The surface covered by this nanobody lay on a bacterial OmpA-like domain-containing protein, and took in one face of a helix, the strands beside it and parts of the neighbouring loops. All effects on binding described here were estimated from computed structures of the complex, and nothing was measured.

Target sequence: MYVNFDTDQTTIRPESEPTVAEVVTLLRQHPQLRLGVEGHTDNTGSPAHNRQLSQGRAQAVVAKLTQAGIATERLRAAGFGSDKPLVANDTEPHKAQNRRVELVKL

Starting nanobody: QVKLEESGGGLVQAGGSLRLSCAASERISDDSLMAWFRQAPGAEREFVAVINWYGGTTYYADSVKGRFTISRDNAKVTVYLQMNNLKREDTAVYFCAVTEFFPEGDYSEPKIYWGQGTQVTVSS

The two are predicted to dock like this:
């Protein structure tokens, strides 16, 4: 599952809200489930900036889950900068896909 | 070990304002979330507001949107909750919480710190 972001933003895009709602439902239905929240960037910017931005994106998703009542101890958050692209960073639509948080079962 | 100390609670009339503070005993990593929760007598602890340290993204419980503002001062390692237009329903013990996540590639269990709580009482 993916949550998407605009360039240099940690604000969750509106079209990702249904995905967040689905994850909340899953976490409520399975109280022992723990979730990894993995932040990513496209390849613009310095490695240090991208690492901080990707962690900020992960934290924004965690904050949204906390707002929905999910205990933070069920969550792990990590930023990967641009080191793990989903698709090549060769076009703006592809860069937009890389500007994401991945939600993974732990 | 980080200790959190809340302050600023008290008795206030409905429609009034209070500002809560939560001071950390030492620096908290940039990979942290800071939040306020509250617990009324006989109720479960409920979410009030959260701020991430990076970028300052905030979210609020629906019951407090437009009335409460969470903010931070990185230099003082302090988070605040400005509570305006208080209602009887806001009466509770308010807790500060900090969750520290570890950086890239480290899925270690996050460190979670809770304050002792500060009482807010709203009278009619």

Residues are numbered sequentially along each chain, without an antibody numbering scheme. Each variant was made from the incumbent, the best design up to that point, and compared with it. The first incumbent was the starting nanobody, which had no reliable modelled position on the target.

## Variant 1: E104Y/P110F

Two swaps in the binder's CDR3, E104Y/P110F, came out behind in the prediction. Aromatic rings replaced an acid and a proline, adding surface that could in principle be buried. Neither design docked convincingly, however, so no contact accounted for the difference.

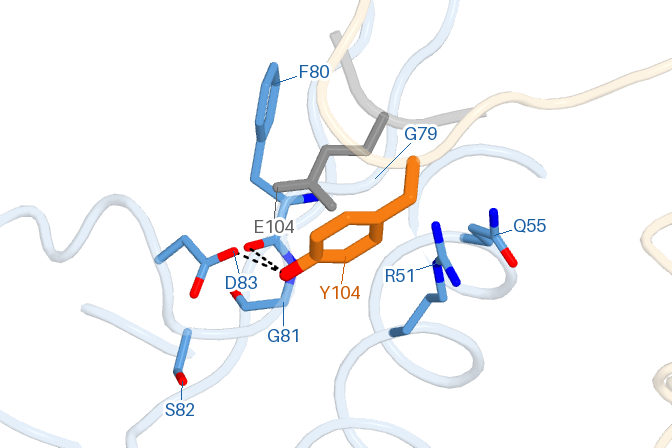
E104Y is shown near target Gln55, Gly79 and Phe80, with the old side chain gray, the new one orange and the target's residues blue. The close-ups each come from a single predicted structure, whose polar contacts are dashed; the text follows the consensus of the predictions, so the two can differ.

## Variant 2: F101G

With F101G, also in CDR3, the binder fell behind in the prediction. Glycine removed a large hydrophobic side chain and allowed the backbone more freedom. Either might have mattered, but the binding geometry remained too uncertain to tell.

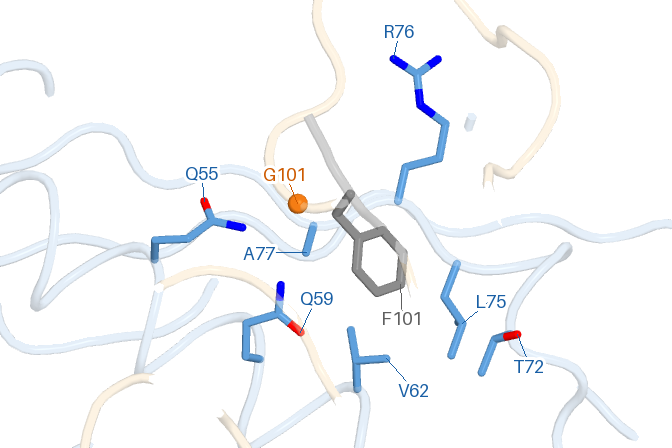
F101G is shown with target Gln59, Val62, Arg76 and Ala77.

## Variant 3: E104H/I112Y

The prediction put E104H/I112Y behind the incumbent. These CDR3 swaps removed a negative charge and exchanged a branched hydrocarbon for a phenol ring. There was still no trustworthy interface from which to read a cause.

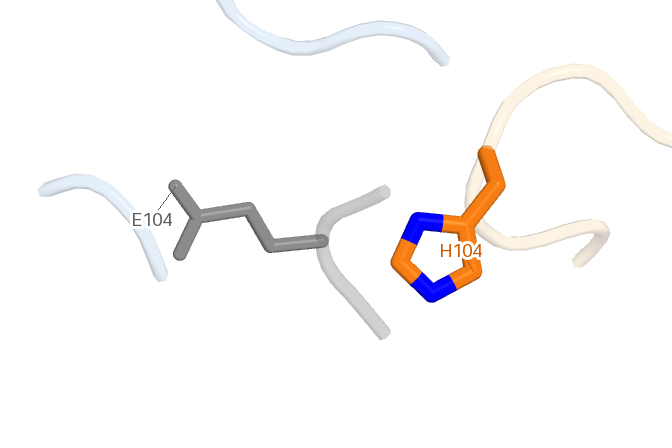
E104H is shown with the old binder laid onto the new pose and no target residue close enough to draw.

## Variant 4: S32T/F101M

S32T/F101M finished behind in the prediction. It added a methyl group in CDR1 and replaced a rigid CDR3 ring with a flexible chain. The placement stayed unresolved, and the effects of the two swaps could not be separated.

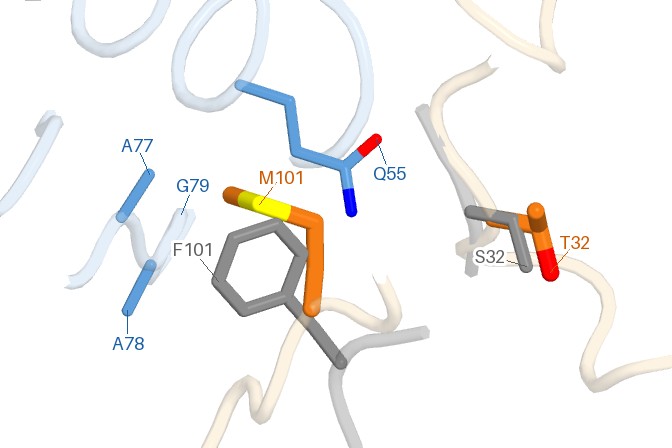
S32T/F101M is shown near target Gln55, Ala77, Ala78 and Gly79, with the old binder laid onto the new pose.

## Variant 5: Y54N/P110Y

Combining swaps in CDR2 and CDR3, Y54N/P110Y came out behind in the prediction. One loop gave up a ring for a small amide, while the other gained a ring and lost proline's backbone constraint. No dependable contacts emerged to explain the result.

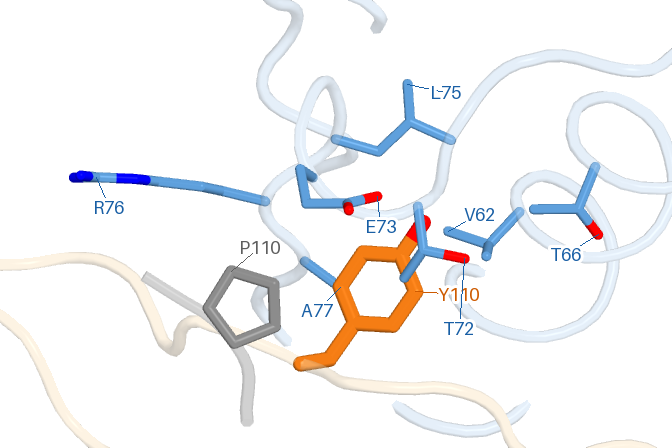
P110Y is shown with target Thr72, Glu73, Leu75 and Arg76.

## Variant 6: Y54F/T99G

For Y54F/T99G, the prediction again left the variant behind. CDR2 lost a hydroxyl and CDR3 lost a small polar side chain. This binder also lacked a settled position, so the starting sequence remained the incumbent.

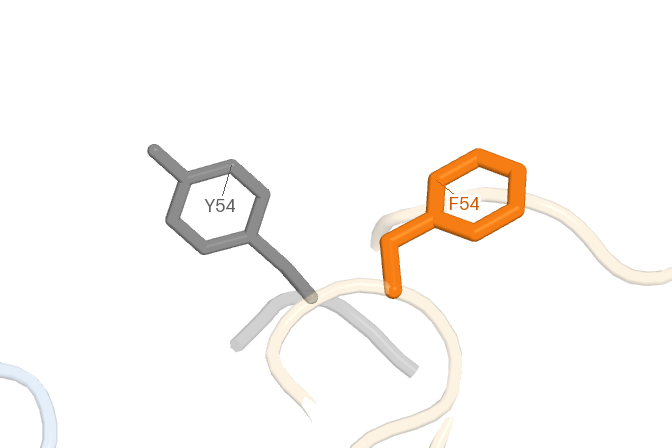
Y54F is shown with the old binder laid onto the new pose, without any target residue in drawing range.

## Variant 7: D31N/V50I

D31N/V50I came out far ahead in the prediction, and a well-defined complex appeared. In CDR1, the binder's Asn31 lay against target Gln55 and hydrogen-bonded to Gln59 and the backbone of Ala77. In CDR2, Ile50 rested on Ala63 and Thr66 of the target helix.

Asparagine can donate hydrogen bonds where charged aspartate only accepts them, and isoleucine offers one more carbon than valine for packing. Either could have helped, since neither was tested alone. Both were carried forward.

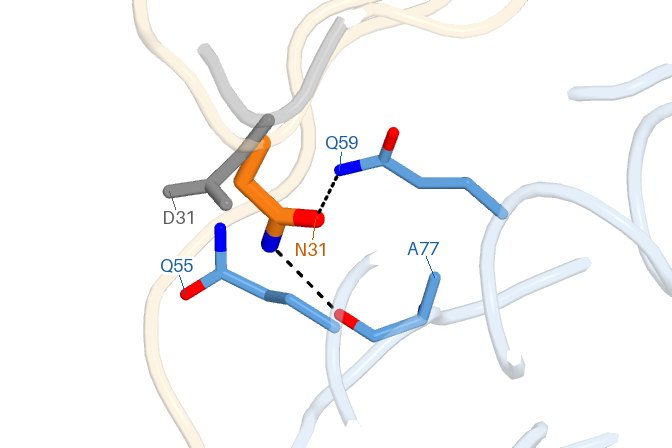
D31N is shown with target Gln55, Gln59 and Ala77.

## Variant 8: S32A/L33R

The CDR1 pair S32A/L33R fell far behind in the prediction. In the incumbent, Ser32 only grazed target Gln59, while Leu33 sat against Gln59 and Val62. After the swaps, the binder had no reliable placement. A long, charged arginine was plausibly a poor match for the valine's hydrophobic surface, although losing the serine hydroxyl may have contributed.

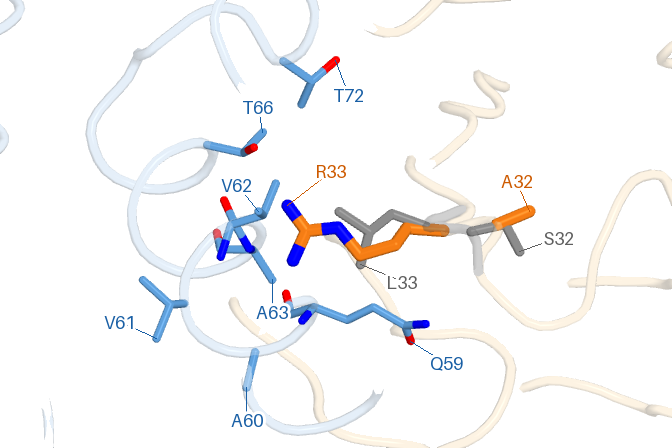
S32A/L33R is shown near target Gln59, Val62 and Ala63, with the variant laid onto the earlier design's pose.

## Variant 9: Y54G/E104H

Y54G/E104H left the binder far behind in the prediction, without a defined binding mode. Its CDR2 Tyr54 had covered target Thr10, Gln52, Leu53 and Gly56, and made a backbone hydrogen bond to Gln59. Glu104 in CDR3 had merely brushed Gly79 and Phe80. Removal of the tyrosine's broad packing surface seemed the likelier cause, though the pair could not establish that.

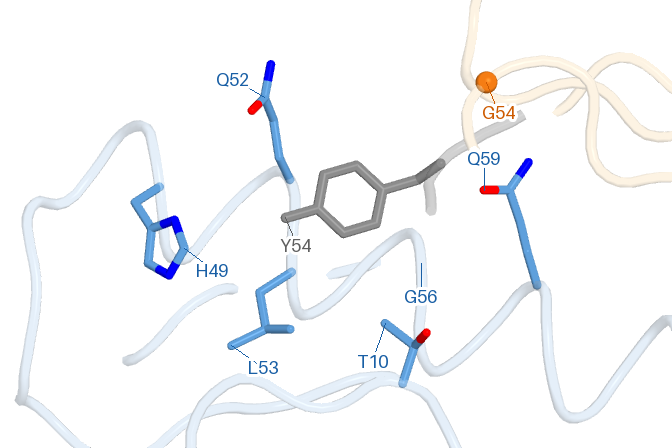
Y54G is shown with target Thr10, Gln52, Leu53, Gly56 and Gln59.

## Variant 10: F102Y

Adding a hydroxyl in CDR3 through F102Y put the binder ahead in the prediction. Phe102 had made only slight contact with target Ala77, and Tyr102 made none that persisted. Elsewhere, binder Phe101 gained packing against target Gln59, and binder Tyr107 against Ala78. Hydrogen bonds were lost from the binder's Asn31 and Trp53 backbone to Gln59, and from its Thr99 to Thr72.

The benefit was therefore probably indirect, perhaps a shift in how the loop sat. F102Y joined the incumbent.

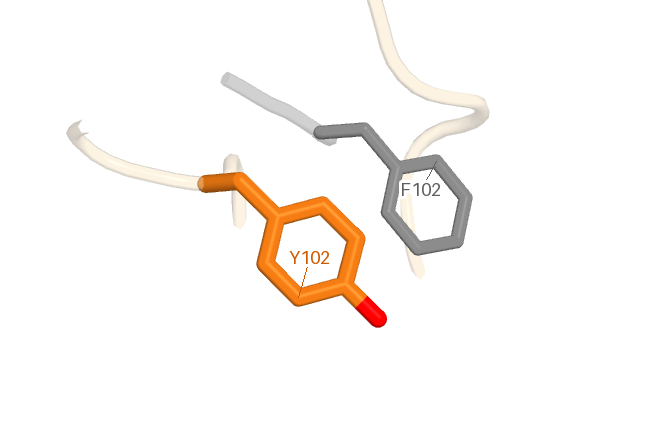
F102Y is shown with no target residue near enough to be drawn.

## Variant 11: L33S

On its own, L33S came out far behind in the prediction. The CDR1 leucine had lain across target Gln59, Val62 and Ala63, and with serine the complex was no longer well defined. This single swap isolated the position. Read alongside the arginine variant, it suggested that this patch of helix needed a hydrophobic side chain of about leucine's size.

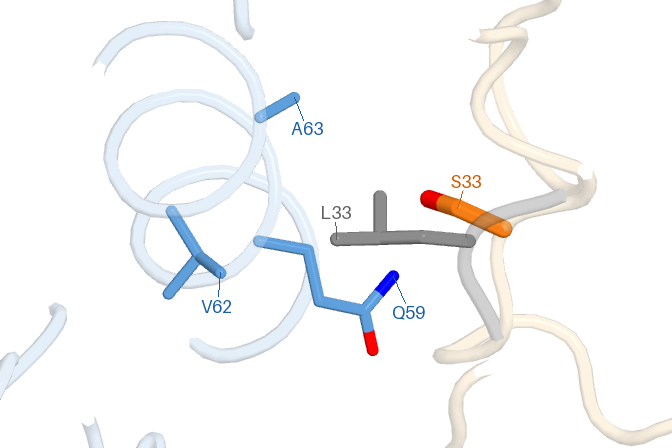
L33S is shown with target Gln59, Val62 and Ala63, the variant laid onto the earlier design's pose.

## Variant 12: W53I/Y54I

Two CDR2 rings became isoleucines in W53I/Y54I, which moved ahead in the prediction. Position 53 had no lasting target contact before or after. Tyr54 had packed against target Thr10, Gln52, Leu53 and Gly56, whereas Ile54 settled on Gln52, Gln55 and Gly56. In CDR3, Thr99 regained its hydrogen bond to target Thr72 and Pro110 met target Arg76, while Tyr107 lost contact with target Gly36.

A glycine leaves a shallow hollow on a helix, which a compact hydrophobic group may fill well. The credit could not be divided between the swaps, and both were kept.

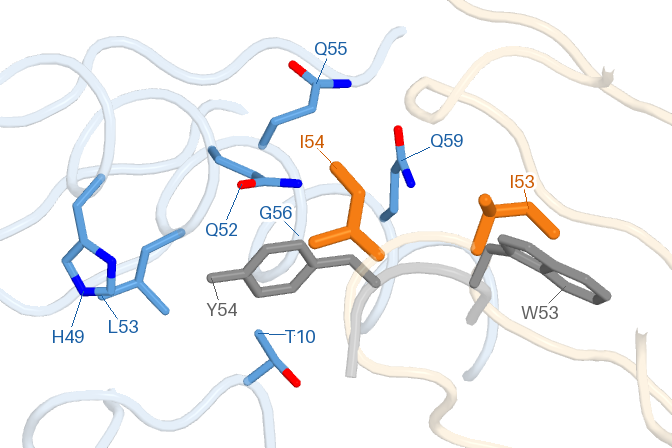
W53I/Y54I is shown with target Thr10, Gln52, Leu53, Gln55 and Gly56.

## Variant 13: Y107G

The prediction placed Y107G, in CDR3, far behind. Glycine preserved the backbone hydrogen bond to target Arg76 but lost the tyrosine's packing against target Leu106. Hydrogen bonds to target Gln59 from the binder's Ser32 backbone and Asn52 also disappeared. The ring may thus have steadied the whole binder in a way that the backbone bond alone could not.

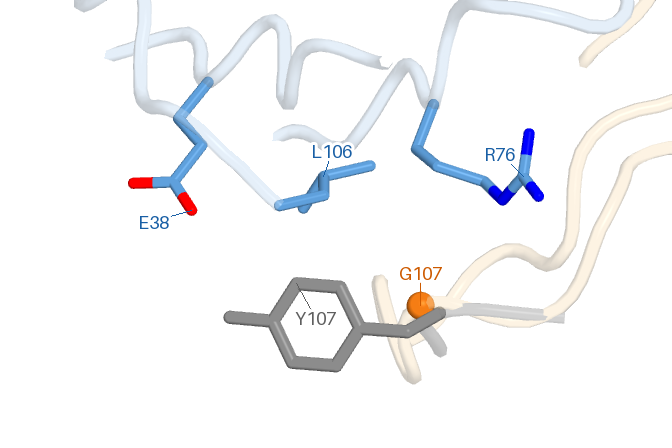
Y107G is shown with target Glu38, Arg76 and Leu106.

## Variant 14: I54T

I54T dropped far behind in the prediction. The CDR2 isoleucine had covered target Gln52, Gln55 and Gly56, and threonine left the binder without a convincing position. Both residues branch at the beta carbon, but threonine is smaller and polar. Because tyrosine had also supported the complex and the glycine variant had not, nonpolar bulk appeared to matter here.

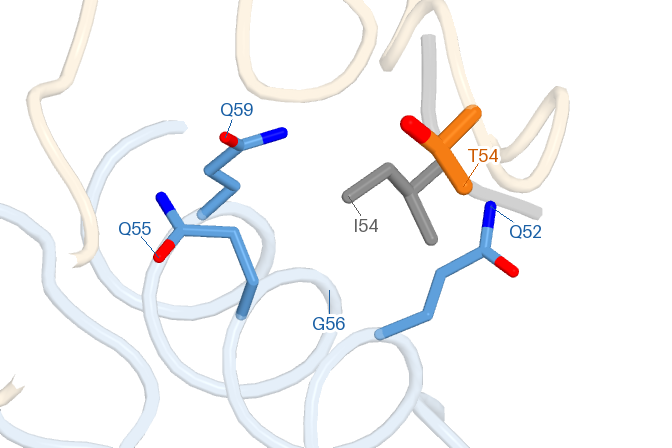
I54T is shown with target Gln52, Gln55, Gly56 and Gln59, the variant laid onto the earlier design's pose.

## Variant 15: D106P

D106P came out about level with the incumbent in the prediction. Asp106 in the binder's CDR3 had no consistent target contact, whereas proline packed against target Ala78 and Phe80. Binder Glu109 also gained a salt bridge to target Arg76. These additions looked favorable but brought no clear benefit, for reasons the contacts did not reveal, and the swap was not kept.

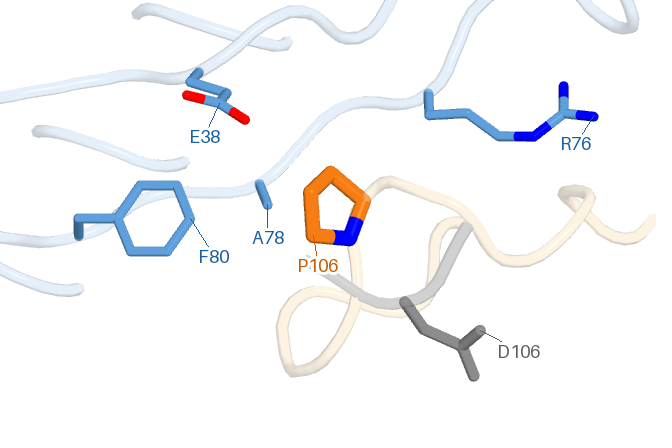
D106P is shown with target Glu38, Arg76, Ala78 and Phe80.

## Variant 16: N52Y/E109W

With N52Y/E109W, the binder ended far behind in the prediction and no longer docked reliably. Asn52 in CDR2 had hydrogen-bonded to the backbone of target Gly56, and had both bonded to and packed against Gln59. Glu109 in CDR3 had rested on target Arg76. Tyrosine may have crowded a snug polar site, or tryptophan may have fitted poorly where an acid had sat beside arginine. The two possibilities were not separated.

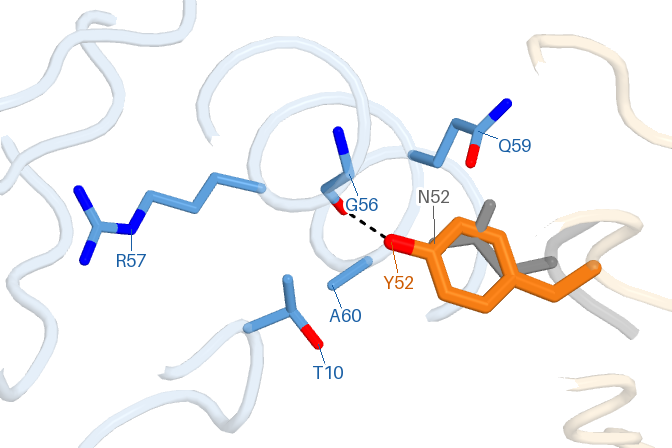
N52Y is shown with target Thr10, Gly56, Gln59 and Ala60.

## The overall best design

Variant 12 was the best design, carrying D31N/V50I/W53I/Y54I/F102Y. It came out far ahead of the start in the prediction, with a confidently modelled interface.

Its sequence was: QVKLEESGGGLVQAGGSLRLSCAASERISDNSLMAWFRQAPGAEREFVAIINIIGGTTYYADSVKGRFTISRDNAKVTVYLQMNNLKREDTAVYFCAVTEFYPEGDYSEPKIYWGQGTQVTVSS

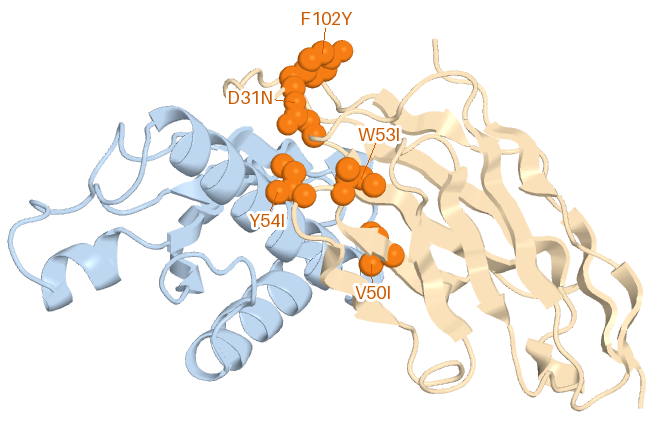
The final complex is shown with the target pale blue, the binder pale orange and the side chains that differ from the start as orange spheres.

## What the target wanted

The predictions favored hydrophobic cover along the target helix. Binder Ile54 lay over Gly56, Leu33 over Val62 and Ala63, and Ile50 over Ala63 and Thr66, with Phe47 and Tyr59 extending the cover to Gln67. Single swaps supported a sizeable, largely nonpolar side chain at positions 33 and 54.

Within that surface, target Gln59 was a polar hub, hydrogen-bonded by the binder's Asn52 and the backbones of Asp30 and Ser32. Small polar residues appeared to suit this site. Asn31 packed nearby on target Gln55, although its benefit was never separated from that of Ile50.

CDR3 held the adjoining strand. Binder Phe101 bridged from the helix to target Arg76 and Ala77, and the backbones of Tyr107 and Ser108 bonded to Arg76. The predictions favored keeping the ring of Tyr107 against target Leu106, and preferred tyrosine to phenylalanine at binder position 102 despite its lack of steady contact.

They disfavored small polar residues at binder positions 33 and 54 and glycine at 107. On the weaker evidence of paired swaps, they also argued against arginine at 33, glycine at 54 and large rings at 52 and 109.